Student: A lone phenylalanine stands out in this site on the GxxExxY protein from an unclassified Pedobacter.

The target reads: MLESAYEAVLVHVLTENGLDVKRQVVLPIIFGGIELNAGYRLDLLINDLVIIEIKSVEIIAPVHHNQLLTYLKLSGVKQGILVNFNTANIIDSIYREANGL

The starting minibinder reads: MSLLKEALLDLIDDVFELALDAVDDIMQQVRQALSPFSGSGSSSHPSHPSPSSSSLLFLLEFLSFTKERLKARYRSFRKRQREARRRR

Predicted complex (target, then binder):
Amino acid sequence: MLESAYEAVLVHVLTENGLDVKRQVVLPIIFGGIELNAGYRLDLLINDLVIIEIKSVEIIAPVHHNQLLTYLKLSGVKQGILVNFNTANIIDSIYREANGL
Amino acid sequence: MSLLKEALLDLIDDVFELALDAVDDIMQQVRQALSPFSGSGSSSHPSHPSPSSSSLLFLLEFLSFTKERLKARYRSFRKRQREARRRR
Repeated sequence: MLESAYEAVLVHVLTENGLDVKRQVVLPIIFGGIELNAGYRLDLLINDLVIIEIKSVEIIAPVHHNQLLTYLKLSGVKQGILVNFNTANIIDSIYREANGL
Repeated sequence: MSLLKEALLDLIDDVFELALDAVDDIMQQVRQALSPFSGSGSSSHPSHPSPSSSSLLFLLEFLSFTKERLKARYRSFRKRQREARRRR
């Protein structure tokens, strides 16, 4: 199943449980006081408090964790979840990340 | 029961927990910024709330409301999961 299909299912389930879900949230980069649209987008932002990044890879690698940490730092969001749906053991494919600025 | 459904339910539970933790953390930071004990950070020495203190108080009230709303939704989610487990 493609990442977009998993994203749609997750949005539906989270919304049905009373959570506020924003999809594909643009993440501006500020350089020298100028806002740049570098094409960074969060997969899901829940109640403006939690980022969810969705992957469909065989193995989660440090680069995936670093990507989520970068998004937490740039957005100012303190909590994130990295979830990988393309694995035989889905339960072990949910990772929490936290970062305070 | 499929492993996907179990993973989605665990994810929902994690999202609630992390959202509540985030609200609590932000509230703690706001309370610390309002505290006179830690609050010699401004040499403006207000005996009255400054404009930034008024903004922080409004933020704290908003976060408290958000926390209670999230707690109510989480209780409802947990209740539905307990009821679903009884239906075998």

How do they meet?

Tutor: Every structure and binding effect we discuss is computed, not measured. That phenylalanine, target F85, meets binder L4 and L8. The binder's first helix continues across a largely hydrophobic surface to target L49 and K78, while its second helix touches target N17 and G18. Each variant changes the binder and is compared with the baseline, the best design so far.

Student: What is the verdict on F16→Q?

Tutor: Detrimental, by prediction. Binder F16 rests against L19 in a target loop, and with glutamine the binder cannot be placed confidently. A polar amide is probably a poor partner for that leucine.

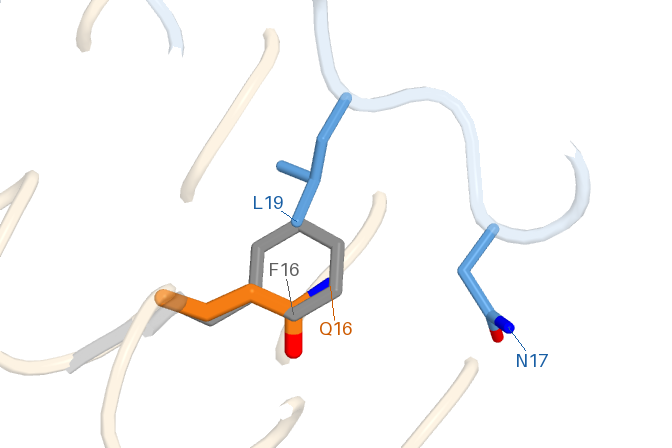
F16→Q near target N17 and L19, with the old side chain gray, the new one orange and target residues blue. Only one of the repeated predictions is pictured each time, with dashes for its possible hydrogen bonds; some don't hold up in repeat predictions, and the text doesn't count them.

Student: Would one expect E6→W + I26→G + R73→Y to bind less well than the baseline?

Tutor: No, comparable binding is expected. Binder position 6 only grazes target I91 either way, and tyrosine lies against target G18 as arginine does. Glycine gives up position 26's contact with target K78, which appears dispensable in this combination. The baseline stays.

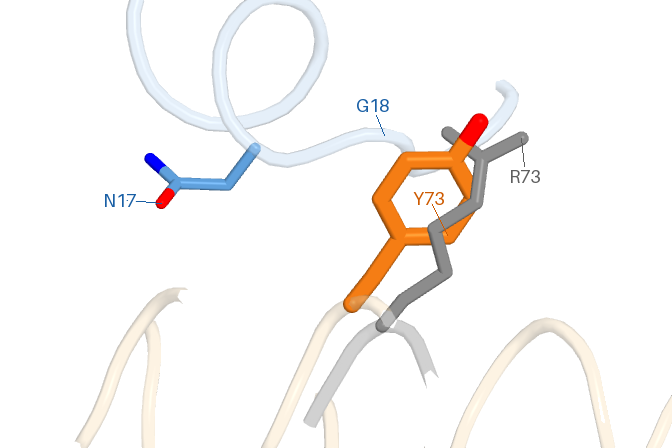
R73→Y beside target N17 and G18.

Student: Would F16→V help or hurt?

Tutor: Hurt, according to the prediction. The ring that covers target L19 is gone, and no reliable arrangement emerges. Valine is hydrophobic too, so reach or a broad aromatic face may also matter.

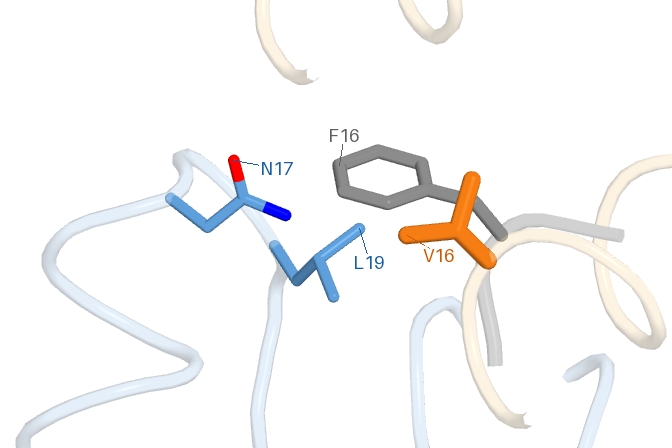
F16→V beside target N17 and L19.

Student: Does L11→H leave binding intact?

Tutor: No, it impairs predicted binding. Binder L11 nestles among target L10, I81 and I94, while the histidine variant has no convincing fit. Burying a polar ring among those hydrocarbon side chains is likely costly.

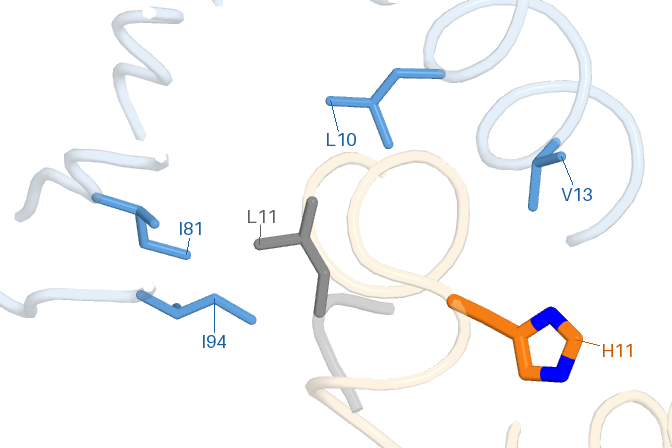
L11→H overlaid on the baseline's pose, among target L10, V13, I81 and I94.

Student: What does L18→W do to binding?

Tutor: It weakens it in the model. Binder L18 lies against target V50, Q79, I81 and R96. Tryptophan may be too bulky for that space, though the variant's placement is too uncertain to show a clash.

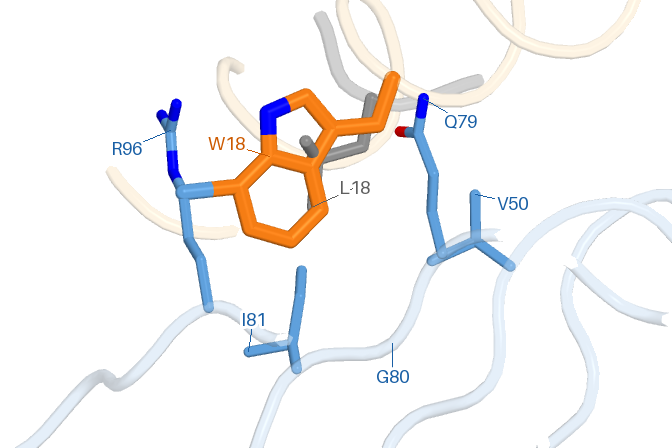
L18→W among target V50, Q79, I81 and R96.

Student: And the verdict on A7→L + D10→W + D21→S + R73→Y?

Tutor: Predicted to be detrimental. In the baseline, binder A7 meets target I90 and binder R73 meets target G18, while the two aspartates only brush target I91 and Q79. The variant gives no trustworthy complex, and no single change can be blamed.

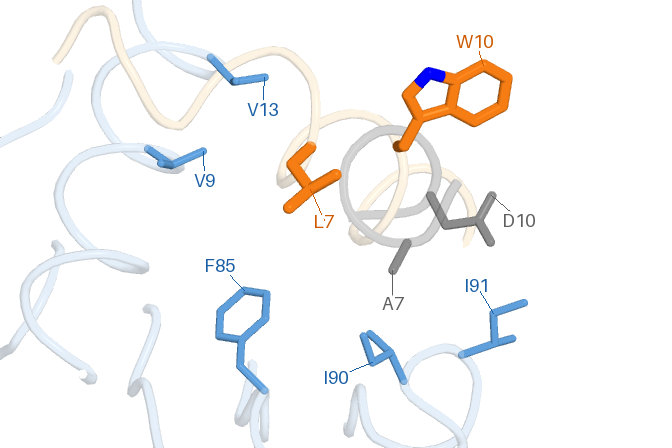
A7→L + D10→W overlaid on the baseline's pose, near target F85, I90 and I91.

Student: Should I anticipate weaker binding from L8→M + L18→I + A22→S + I26→V?

Tutor: No, similar binding is predicted. Methionine keeps target F85 and adds target V9 and L10. Isoleucine retains position 18's partners, and serine still meets target L49, but valine loses steady contact with target K78. Gains and losses may cancel, and the baseline stands.

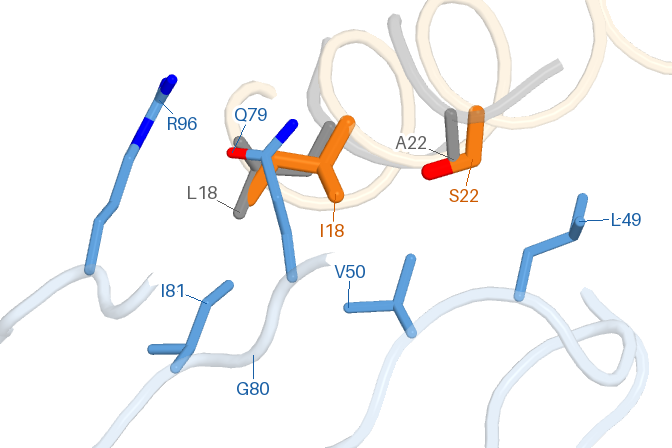
L18→I + A22→S near target L49, V50, Q79, I81 and R96.

Student: Would A22→I + I26→T + Q29→T + R73→P help or hurt?

Tutor: Neither, really, in the prediction. Binder I22 reaches target Q79 as well as L49. Neither threonine holds target K78, binder D25 loses its salt bridge to that lysine, and proline only skims target N17 and G18. The lysine contacts seem negotiable, but none of these changes is kept.

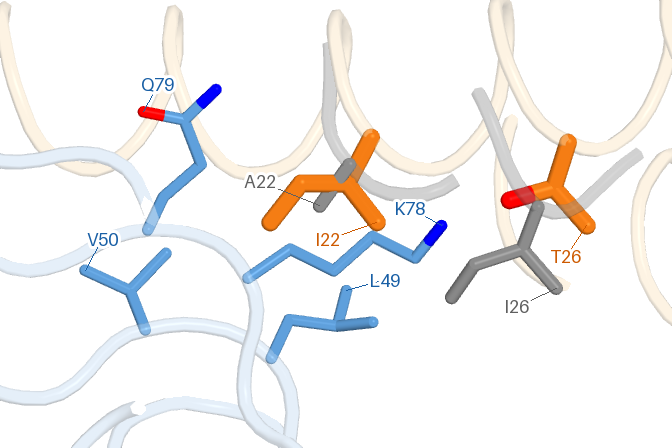
A22→I + I26→T near target L49, K78 and Q79.

Student: Does binding stay intact with R80→T?

Tutor: No, modelled binding suffers. Binder R80, on the second helix, hydrogen-bonds to target N17, and with threonine the docking becomes uncertain. Threonine can form hydrogen bonds too, but is probably too short to span this gap.

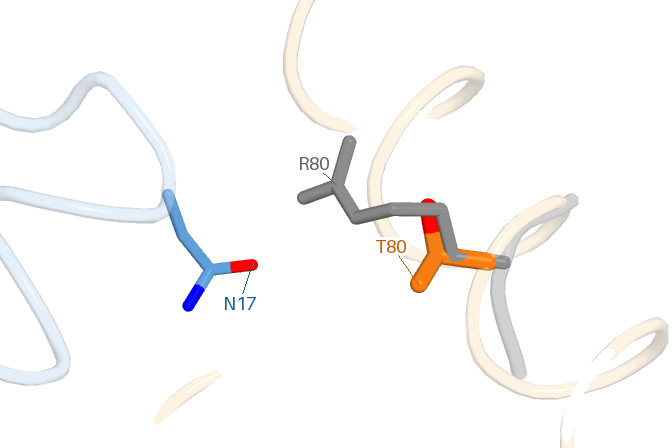
R80→T beside target N17.

Student: What does F16→N do?

Tutor: It weakens predicted binding. Asparagine replaces the ring on target L19 with a short polar group, and no dependable pose results. Together with glutamine and valine, it suggests that this spot prefers a large nonpolar surface.

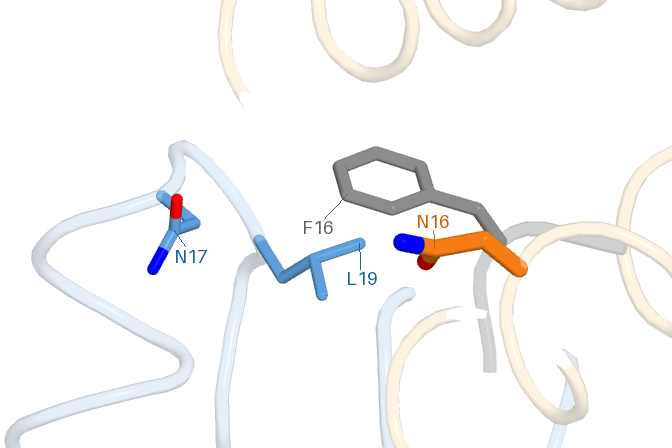
F16→N overlaid on the baseline's pose, beside target N17 and L19.

Student: What is the verdict on A7→F?

Tutor: Beneficial, by prediction. Alanine touches only target I90, whereas phenylalanine spreads across target V83, F85, S93 and I94. The ring apparently covers a mostly hydrophobic patch beyond a methyl group's reach. This variant becomes the baseline.

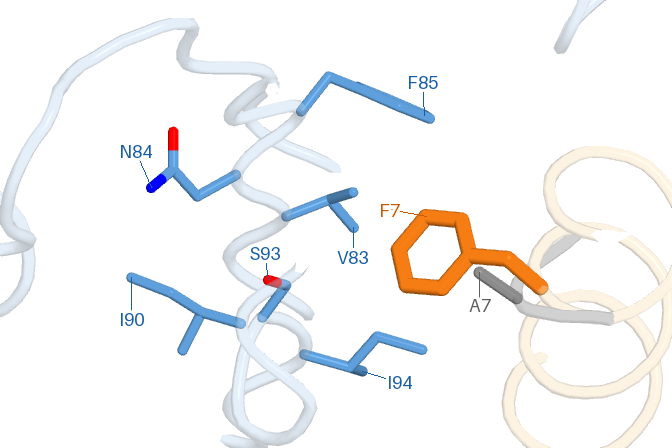
A7→F among target V83, F85, I90, S93 and I94.

Student: Would one expect L11→I to bind less well than that baseline?

Tutor: No, one would expect better binding. Isoleucine keeps target L10, V83 and I94 but lets go of target I81. Elsewhere, binder L8 gains target L10 and binder V15 gains target I52. Branching closer to the backbone may let the helix settle more snugly while staying nonpolar. The change is carried forward.

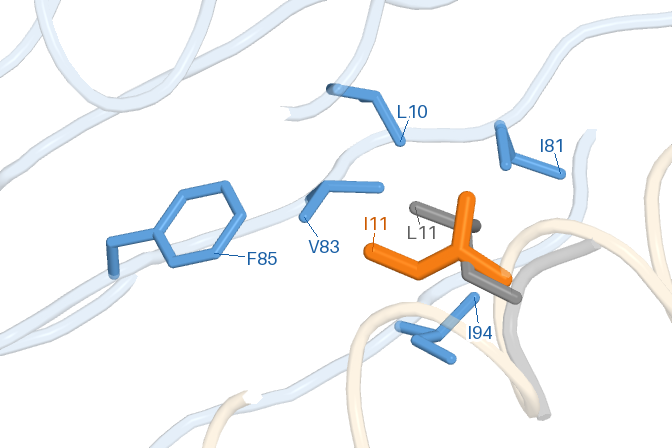
L11→I among target L10, I81, V83 and I94.

Student: Would F7→Q help or hurt the interaction?

Tutor: It is predicted to hurt. The ring contacts target V83, F85, D92, S93 and I94. Glutamine touches target F85 and I90 and hydrogen-bonds to target S93, but that bond seemingly cannot repay the lost hydrophobic cover. Binder F7 stays.

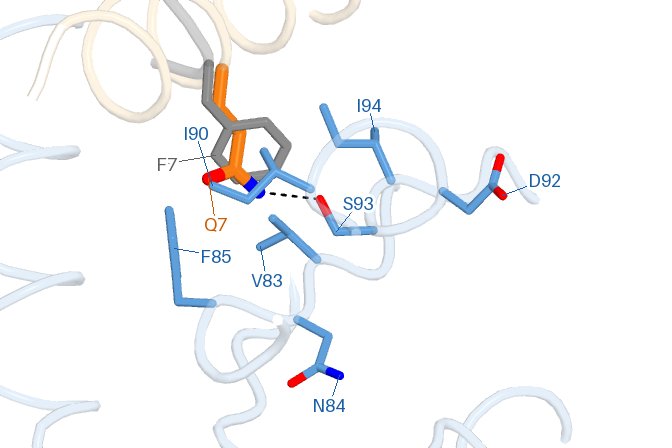
F7→Q among target V83, F85, I90, S93 and I94.

Student: Does A22→L leave binding intact?

Tutor: No, predicted binding falls sharply. Binder A22 sits against target L49, and the leucine variant has no credible placement. Crowding is conceivable, yet isoleucine is tolerated here alongside other changes on the starting design. Size alone cannot be the reason, and the contacts leave the difference unexplained.

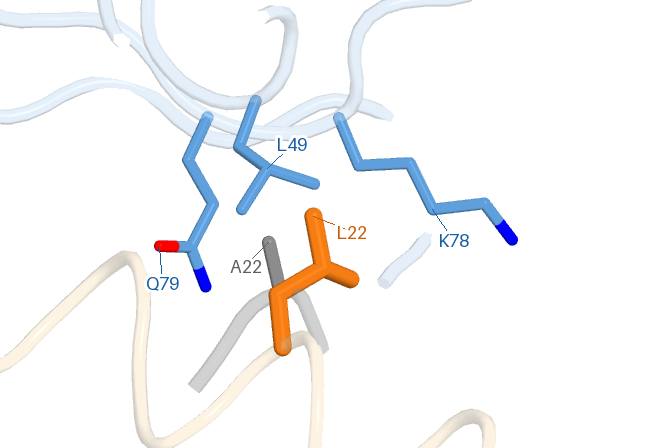
A22→L near target L49, K78 and Q79.

Student: What does D10→A + V23→A + S47→F do to binding?

Tutor: It strengthens modelled binding, and all three changes join the baseline. Binder position 10 still just brushes target I94, position 23 eases away from target L49, and loop position 47 has no lasting target contact before or after. Binder A22 gains target Q79. Alanine may stabilize the helix, but the contacts do not clearly explain the gain or single out a change.

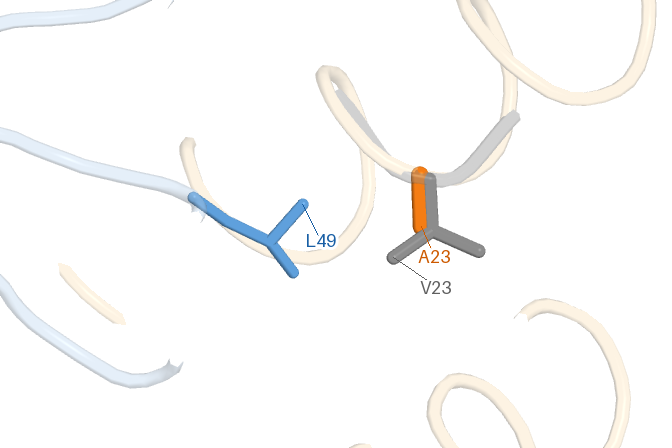
V23→A beside target L49.

Student: Your verdict on I11→Y + F16→I + L18→Y?

Tutor: Strongly detrimental in the prediction. In the baseline, binder I11 meets target L10, V83, F85 and I94; binder F16 covers target L19; and binder L18 meets target V50, Q79 and R96. The variant cannot be positioned reliably. The tyrosines may crowd their sites while isoleucine offers less cover, but these effects cannot be separated.

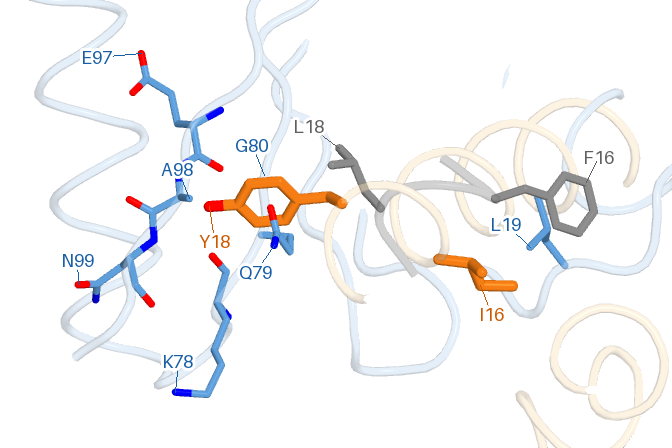
L18→Y + F16→I overlaid on the baseline's pose, near target L19, K78, Q79 and G80.

Student: Would you anticipate weaker binding with I12→V + V15→T + D25→S + Q81→V?

Tutor: No, better binding is predicted. Binder V12 keeps target V13 and N17 and adds target L14. Binder T15 retains target L14, L19 and I46 but loses target I52. Serine still touches target K78, and position 81 makes no steady contact either way. Binder L18 also trades target V50 for I81. A subtly different seating of the helix may help, though credit belongs to the group. All four changes are kept.

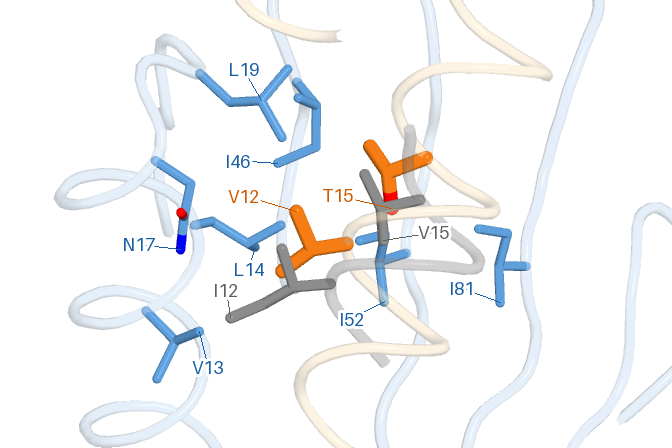
V15→T + I12→V among target V13, L14, N17, L19, I46 and I52.

Student: Would L8→M on its own help or hurt?

Tutor: Neither, as far as the prediction goes. Leucine and methionine both contact target V9, L10, V13 and F85, so these similarly sized nonpolar side chains appear interchangeable here. The baseline keeps leucine.

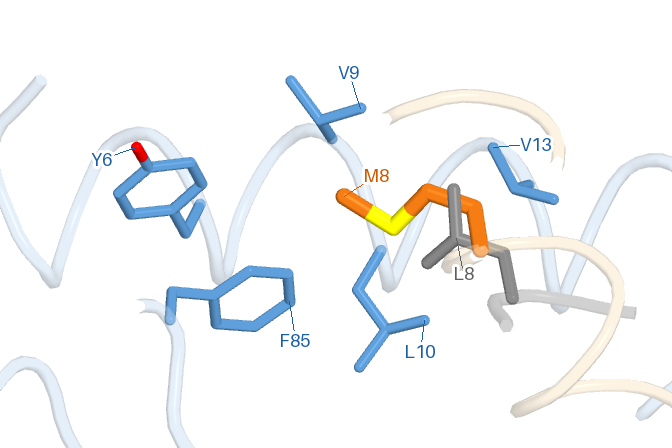
L8→M among target Y6, V9, L10, V13 and F85.

Student: Which design comes out best overall?

Tutor: The one carrying A7→F + D10→A + L11→I + I12→V + V15→T + V23→A + D25→S + S47→F + Q81→V. It is predicted to bind far better than the start, with a confidently modelled interface.

Its sequence is: MSLLKEFLLAIVDDTFELALDAADSIMQQVRQALSPFSGSGSSSHPFHPSPSSSSLLFLLEFLSFTKERLKARYRSFRKRVREARRRR

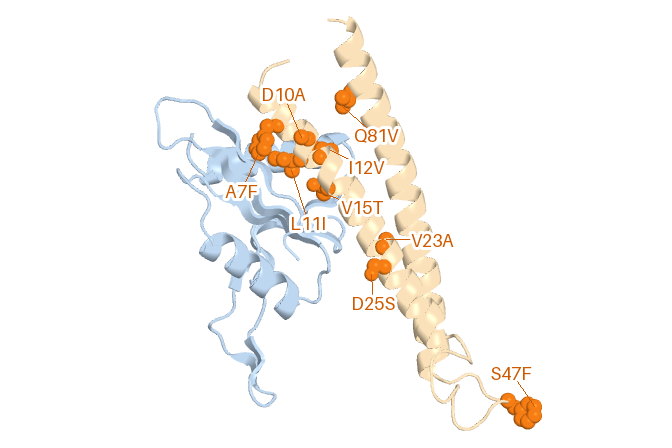
The final complex, with the target pale blue, the binder pale orange and side chains that differ from the start as orange spheres.

Student: So what does this target want from a binder?

Tutor: The predictions favor a closely fitted, mostly nonpolar helix face. The clearest gains are phenylalanine at binder position 7, against target V83, F85 and I94, and isoleucine at 11, against target L10 and V83. They also favor keeping binder F16 on target L19 and binder R80 within hydrogen-bonding reach of target N17.

Binder position 8 accepts leucine or methionine, and 18 suits an aliphatic side chain near target Q79 and I81. Valine at 12 and threonine at 15 fit beside target L14, though their support comes only from a combined variant. Contacts around target K78 appear more forgiving.

In the binder, the predictions argue against glutamine at 7, histidine at 11, smaller or polar replacements at 16, tryptophan at 18, threonine at 80 and especially leucine at 22, where alanine sits comfortably against target L49.